Target, ribosomal subunit interface protein from Burkholderiales: MIVDIHGQEFTVTAALAEHVRRRLRFVLTRHSDRIQRVAVRVGDENGPRGGVDKYCRVQVHLRDARVAMVEDVGVDMYAAIDRAAERVGRVVVKHLDRAHPVRGAMRHFVRPARNRHEPVIPGHHQGDFT

Starting nanobody, numbered sequentially along the chain: QVQLVESGGGMVQPGGSLRLSCAASGFTFKDYVMSWVRRAPGKGPEWVSSILTFFDPPLYADSVKGRFTISRDNAKNTLYLQMNSLKPEDTALYYCAKIHVTEDEDRYDWGQGTQVTVSS

Predicted complex (target, then binder):
Amino acid sequence: MIVDIHGQEFTVTAALAEHVRRRLRFVLTRHSDRIQRVAVRVGDENGPRGGVDKYCRVQVHLRDARVAMVEDVGVDMYAAIDRAAERVGRVVVKHLDRAHPVRGAMRHFVRPARNRHEPVIPGHHQGDFT
Amino acid sequence: QVQLVESGGGMVQPGGSLRLSCAASGFTFKDYVMSWVRRAPGKGPEWVSSILTFFDPPLYADSVKGRFTISRDNAKNTLYLQMNSLKPEDTALYYCAKIHVTEDEDRYDWGQGTQVTVSS
Repeated sequence: MIVDIHGQEFTVTAALAEHVRRRLRFVLTRHSDRIQRVAVRVGDENGPRGGVDKYCRVQVHLRDARVAMVEDVGVDMYAAIDRAAERVGRVVVKHLDRAHPVRGAMRHFVRPARNRHEPVIPGHHQGDFT
Repeated sequence: QVQLVESGGGMVQPGGSLRLSCAASGFTFKDYVMSWVRRAPGKGPEWVSSILTFFDPPLYADSVKGRFTISRDNAKNTLYLQMNSLKPEDTALYYCAKIHVTEDEDRYDWGQGTQVTVSS
């Protein structure tokens, strides 16, 4: 099981990388024959806007074209990693137990999707007097 | 609303090349893994390639590795597939795809597809 780890304005130490791999191995190794690659991004991008927060984003590439994705935020990077690993493990299990949803979705897609409409939010004020 | 619009398909002879494009809108393109998926006549969908949101090499199906190159331009919200050394078995309807599953929702977004036909 390939695990790639990237720091976004954050230094990934050898200890942190080993922690990430250990946690992901614990939750994902039993599904390794269904997993193409795991990508992990860690960083601290919530500075002035949301305080000083660490984040961990995990993207699990499944062999059936699906990507299981979670992001966890906290003040402690190791805690964010632990929570993200546990959560992505549950997402992966949830989808591996289902019928192949990509194949089903592709069958519905044989009919062209309409591309004429962007999401349109009414631009007028709703002055409610109720 | 997510919109994905594929283009660049056509008819080519074996050994030829095509470059597919996918214009994306309605989401923060740079934050999502993007994929190419194809459907050959009489077959189910087949994953072709995926490109990650950050570092590391893209992923390819064994059947296209070394011949196809996926890329993205996050400034233009555009996904590409350069297809070289095309074979008759590459004939398919090619879809740009955003296929993500989370705790709260599943997101299965496809374009309309662009036809690639490889024949003598």

The structures and binding outcomes described here were all computed, not measured.

The first candidate carried isoleucine in place of Phe54 in CDR2 and asparagine in place of His100 in CDR3, and was predicted to impair binding severely. In the starting design, which served as the template, Phe54 lay against the target's Ala39, Val40, Arg41 and Gln59, and His100 against its Val67. Both mutations removed a ring from the target's strands, and the candidate could not be placed reliably.

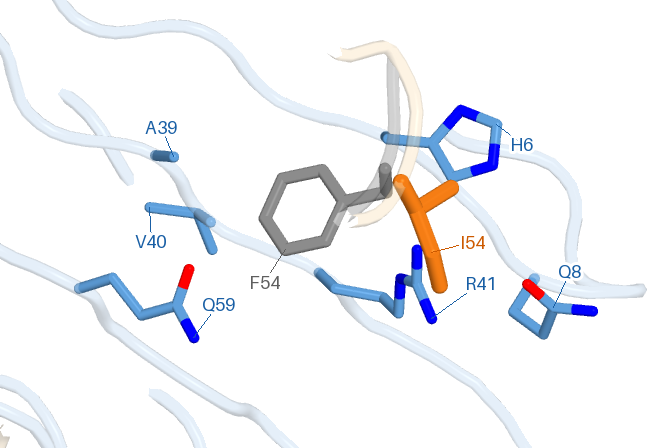
Isoleucine (orange) in place of Phe54 (gray), overlaid on the template's pose, with target residues including Ala39, Arg41 and Gln59 in blue. Throughout, dashed lines are the polar contacts of just the one model drawn; some don't hold up in repeat predictions, and the text doesn't count them.

Isoleucine in place of Pro57 in CDR2, with threonine in place of Asp106 in CDR3, was predicted to impair binding. Pro57 had only grazed the target's Arg37, whereas Asp106 had a hydrogen bond to the target's His95 and a salt bridge to its Arg98. No dependable pose emerged, possibly because neutral threonine could not replace that charge pairing.

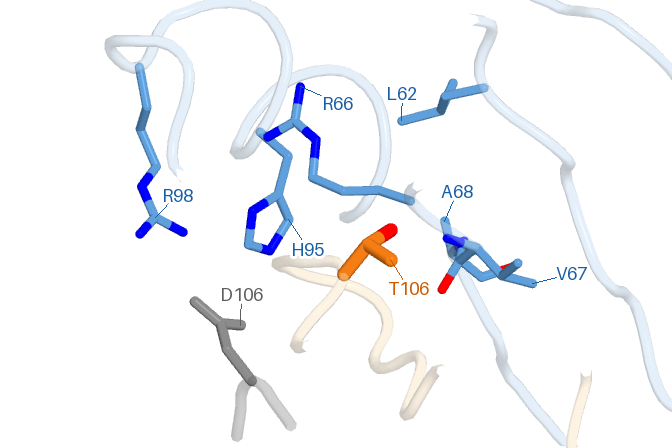
Threonine in place of Asp106, overlaid on the template's pose, with the target's Arg66, His95 and Arg98.

Asparagine in place of Ser50 in CDR2 and valine in place of Glu103 in CDR3 were together predicted to impair binding greatly. Ser50 had made marginal contact with the target's His61. Glu103 had rested on the target's helix at Arg87 and Val91, forming a salt bridge with the arginine. Losing the acid seemed the likelier cause, though the candidate's position was too uncertain to tell.

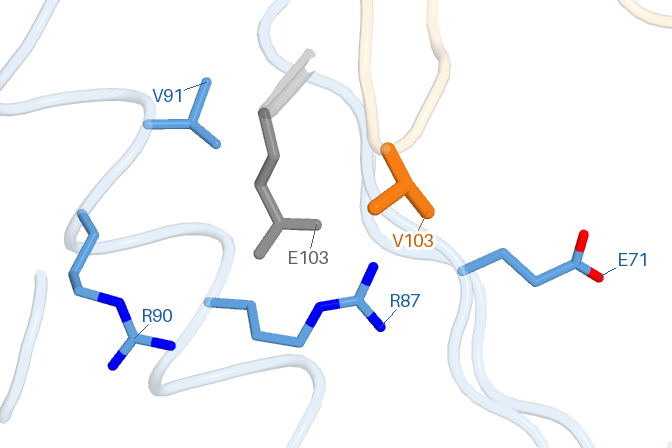
Valine in place of Glu103, overlaid on the template's pose, with the target's Arg87, Arg90 and Val91.

The next candidate combined isoleucine in place of Phe54 with threonine in place of Asp106, and predicted binding was heavily impaired. It gave up both an aromatic contact with the target's strands and the salt bridge to the target's Arg98, and no convincing complex was modelled.

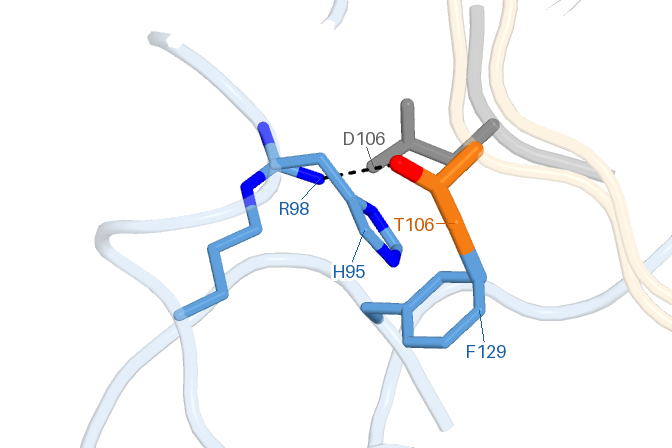
Threonine in place of Asp106, with the target's His95, Arg98 and Phe129.

Isoleucine in place of Pro57, with glutamate in place of Asp104 in CDR3, was predicted to improve binding. Ile57 settled against the target's Asp4 and Arg37, where proline had hardly reached the arginine. Position 104 had no consistent contact before or after, so the added packing was the more plausible cause, although neither mutation was tested alone. The pose shifted: the binder's Asp31 gained a salt bridge to the target's Arg41, its Trp47 and Ser50 engaged the target's His61, and its Asp56 no longer sat near the like charge of the target's Asp4. The binder's Val33 and Ile99 each lost some packing. This candidate became the template.

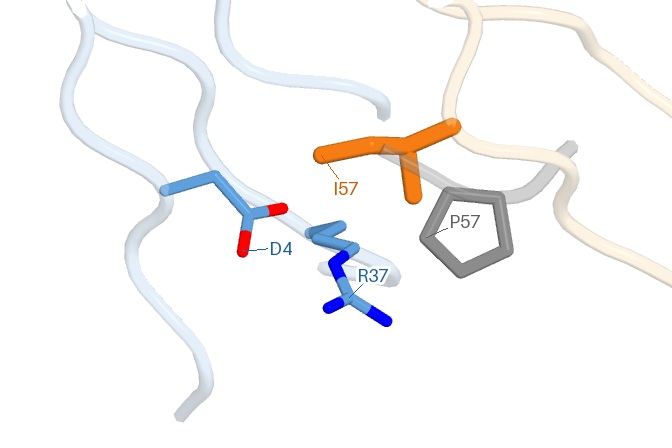
Isoleucine in place of Pro57, with the target's Asp4 and Arg37.

On the new template, isoleucine in place of Phe54 and threonine in place of Asp106 were predicted to impair binding sharply. Phe54 had now been lying against the target's His6 and Arg41, with Asp106 still paired to the target's Arg98. The candidate had no trustworthy pose, so the updated interface apparently could not compensate for this pair of mutations.

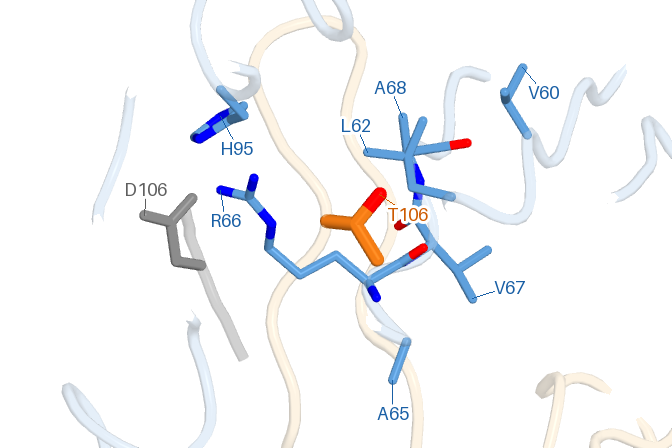
Threonine in place of Asp106, overlaid on the template's pose, with the target's Arg66, Val67 and His95.

Pairing isoleucine in place of Phe54 with threonine in place of Val101 in CDR3 was predicted to impair binding. In a shifted pose, Ile54 touched the target's Asp4, Ile5, His6, Ala39 and Val40, but not Arg41. Thr101 kept valine's backbone hydrogen bonds to the target's Val67 and Met69 and added a hydrogen bond to its His95, while losing contact with its Ala68. The new contacts may have been worth less than the aromatic and nonpolar packing they replaced.

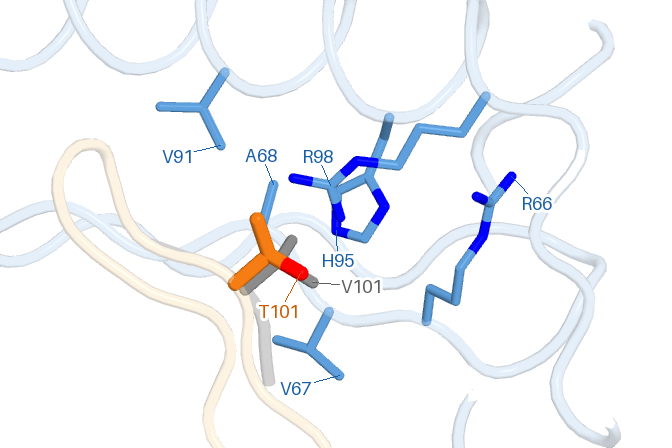
Threonine in place of Val101, with the target's Val67, Ala68, Val91 and His95.

With phenylalanine in place of Leu52 and methionine in place of Phe54, both in CDR2, predicted binding was impaired. Leu52 had touched the target's Arg37, and Phe52 also reached its Val38, Ala39 and His61. Met54 kept the target's His6 but exchanged its Arg41 for Asp4 and Ala39. The binder's Ser50 lost its packing against the target's His61, while its Glu103 gained a salt bridge to the target's Arg90. The contacts did not clearly explain the result, but a ring at 52 seemed no substitute for one at 54.

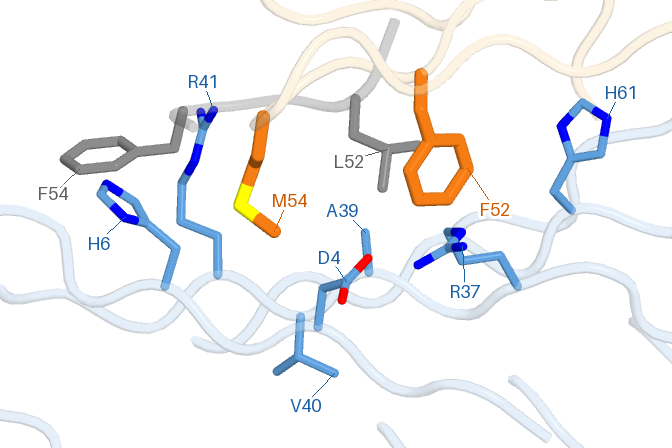
Phenylalanine in place of Leu52 and methionine in place of Phe54, with the target's His6, Arg37, Arg41 and His61.

Lysine in place of Ile57 and glutamine in place of Glu103 were predicted to impair binding strongly. No reliable pose was found, but the old contacts suggested two problems of charge. Lysine put a positive group where isoleucine had touched the target's Arg37, albeit also its Asp4, and glutamine kept glutamate's shape without the charge that paired with the target's Arg87.

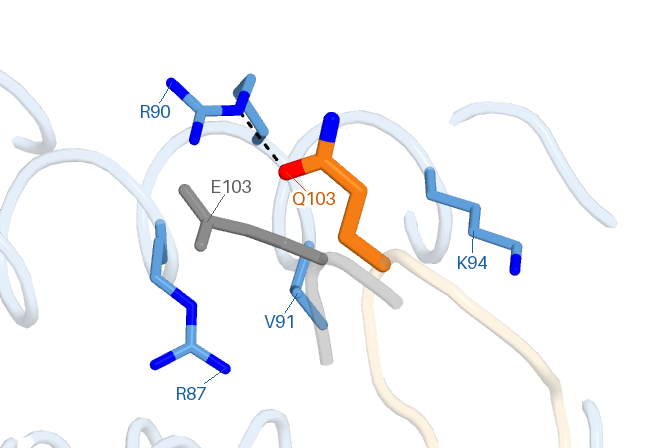
Glutamine in place of Glu103, with the target's Arg87, Arg90, Val91 and Lys94.

A candidate with valine in place of Ile99 and threonine in place of Asp106, both in CDR3, was predicted to impair binding. Ile99 had leaned on the target's Arg66 and shared a backbone hydrogen bond with its Val67, which the shorter valine only brushed. Thr106 traded the salt bridge with the target's Arg98 for contact with its Arg66 and a hydrogen bond to its Val67 backbone. The pose moved, and despite some new CDR3 contacts, the binder's Asp31, Tyr32 and Val33 all lost interactions, suggesting that the cost spread to CDR1.

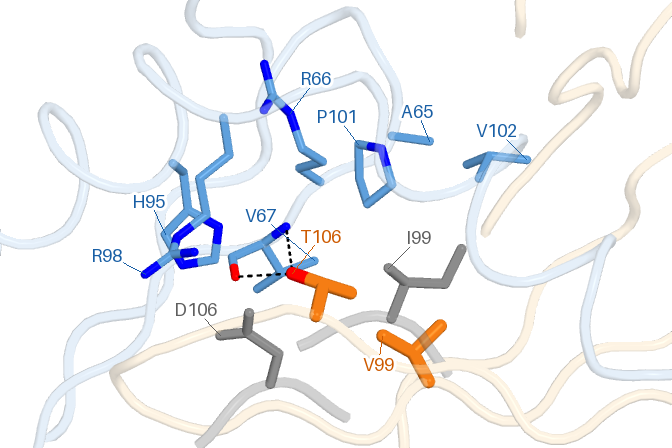
Valine in place of Ile99 and threonine in place of Asp106, with the target's Arg66, Val67 and Arg98.

Isoleucine in place of Phe54 and asparagine in place of His100, now tried on the Ile57 template, were predicted to impair binding severely. The rings that had met the target's His6, Arg41 and Val67 were gone, and the binder's placement was again unresolved. The smaller side chains may have covered this surface too poorly.

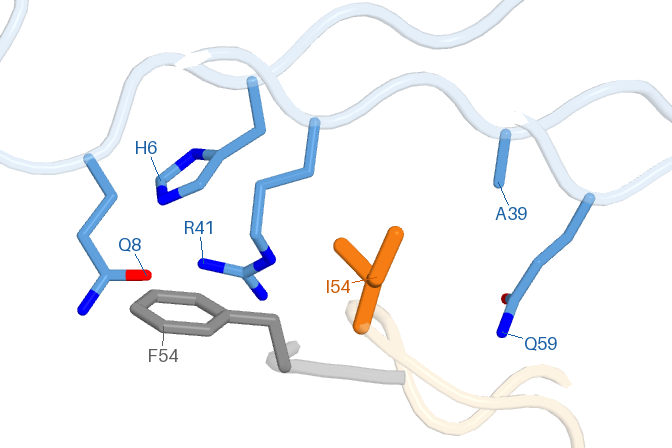
Isoleucine in place of Phe54, with the target's His6, Ala39, Arg41 and Gln59.

A large impairment of binding was predicted for phenylalanine in place of Leu59 in CDR2 with arginine in place of Ile99. Leu59 had fitted against the target's Arg37 and His61, and Ile99 against its Arg66. With no credible pose to inspect, crowding by the ring and repulsion between Arg99 and the target's Arg66 both remained possible explanations.

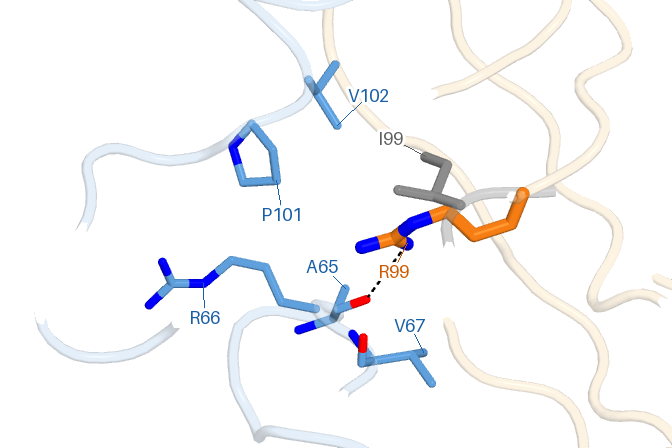
Arginine in place of Ile99, with the target's Ala65, Arg66 and Val67.

Glutamine in place of Thr53 in CDR2, together with tryptophan in place of Val101, was predicted to impair binding greatly. Thr53 had hydrogen bonded to the target's Gln59, and Val101 had sat against its Ala68 and His95 while pairing with the strand backbone. Tryptophan was perhaps too bulky to preserve that pairing, though the complex could not be modelled with confidence.

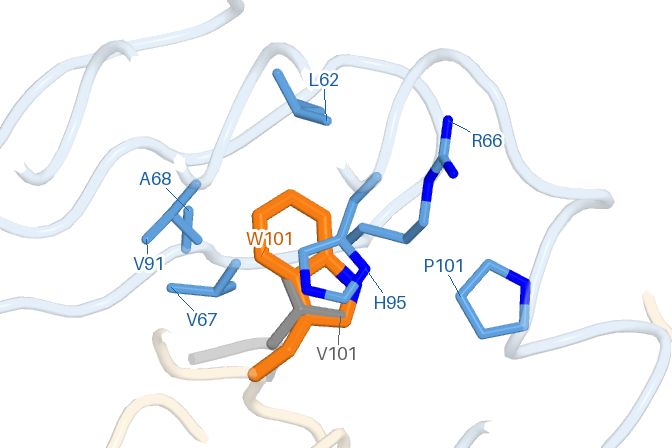
Tryptophan in place of Val101, with the target's Val67, Ala68, Val91 and His95.

Methionine in place of Ile99 and isoleucine in place of Tyr108, both in CDR3, were predicted to improve binding greatly. Met99 kept the contacts with the target's Arg66 and Val67, reached its Ala65 and added a backbone hydrogen bond to Arg66. Tyr108 had touched the target's Pro101 and Ala105, whereas Ile108 lay against Arg66. As the pose shifted, the binder's His100 gained hydrogen bonds to the target's Gln59 and Arg66, and its Val101 met the target's Val91. The binder's Trp47 lost the target's Gln36, and its Thr53 lost the bond to Gln59. The two new nonpolar side chains may have cradled the long stem of Arg66, positioning its tip for hydrogen bonding. This candidate became the template.

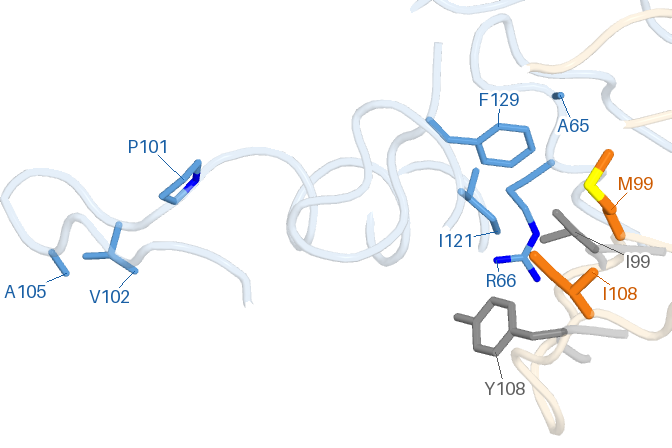
Methionine in place of Ile99 and isoleucine in place of Tyr108, with the target's Ala65, Arg66, Pro101 and Ala105.

Threonine in place of both Val101 and Asp106 was predicted to impair binding heavily. In the template, Val101 was tucked against the target's Ala68 and Val91, and Asp106 now formed its salt bridge with the target's Arg66. A hydroxyl at a nonpolar site and the loss of that charge could each have contributed to the lack of a well-defined pose.

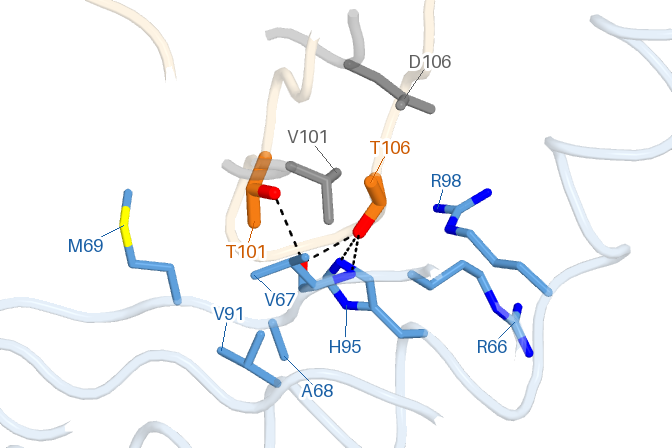
Threonine in place of Val101 and Asp106, with the target's Arg66, Ala68, Met69 and Val91.

With glycine in place of Glu105 in CDR3 and tyrosine in place of Ile108, predicted binding was impaired. Position 105 had no lasting contact either way, and tyrosine still touched the target's Arg66. However, the pose shifted, and the binder's Met99 and His100 lost their backbone hydrogen bonds to Arg66, with His100 also losing its bond to the target's Gln59. The earlier contacts of the binder's Trp47 and Thr53 returned. This partial reversal suggested that Ile108 supported the template's arrangement, although glycine could also have loosened the loop.

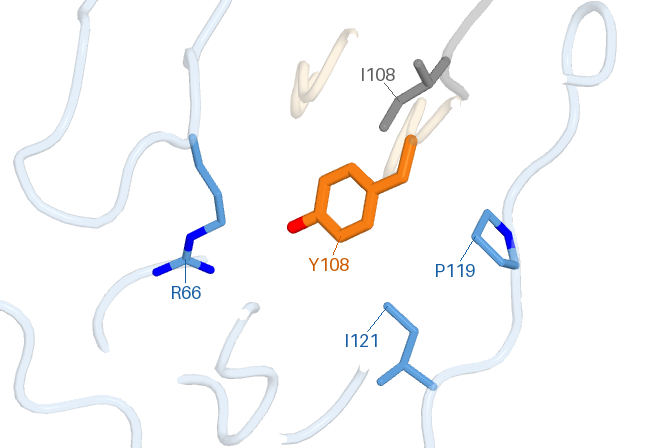
Tyrosine in place of Ile108, with the target's Arg66, Pro119 and Ile121.

The best design carried Ile57, Met99, Glu104 and Ile108, and was predicted to bind far better than the starting nanobody: QVQLVESGGGMVQPGGSLRLSCAASGFTFKDYVMSWVRRAPGKGPEWVSSILTFFDIPLYADSVKGRFTISRDNAKNTLYLQMNSLKPEDTALYYCAKMHVTEEEDRIDWGQGTQVTVSS

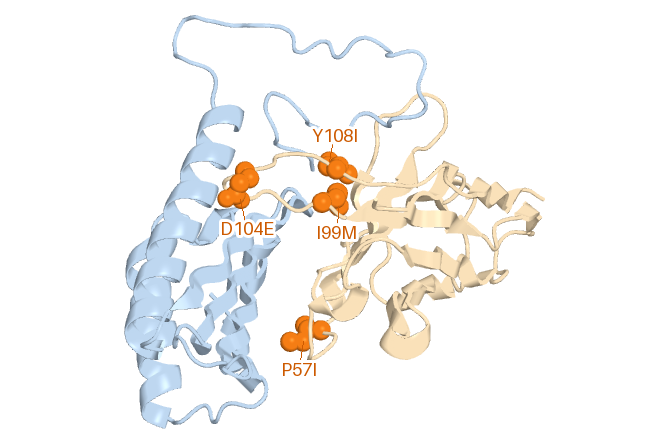
The whole final complex, with the target in pale blue, the binder in pale orange and the side chains that differ from the start as orange spheres.

Overall, the predictions favored a binder whose CDR3 paired backbone to backbone with the target's strand at Val67 and Met69 and surrounded its Arg66. That arrangement used flexible, nonpolar methionine at binder position 99, histidine at 100, compact valine at 101 and aliphatic isoleucine at 108. Acids at binder positions 31, 103 and 106 met the target's arginines: Arg41 and Arg57 for the first, Arg87 for the second and Arg66 for the third. In CDR2, the predictions favored aromatic Phe54 against the target's His6 and Arg41, with aliphatic side chains at 52, 57 and 59 covering the target's surface around Asp4, Arg37 and His61.

They disfavored candidates that removed the rings at binder positions 54 or 100, neutralized 103 or 106, put positive charge at 57 or 99, shortened 99, made 101 polar or bulky, or added rings at 52 or 59. Because every mutation came with a partner, these preferences remained inferences, best supported for Phe54 and Asp106, whose replacement accompanied weaker predicted binding in every combination tried.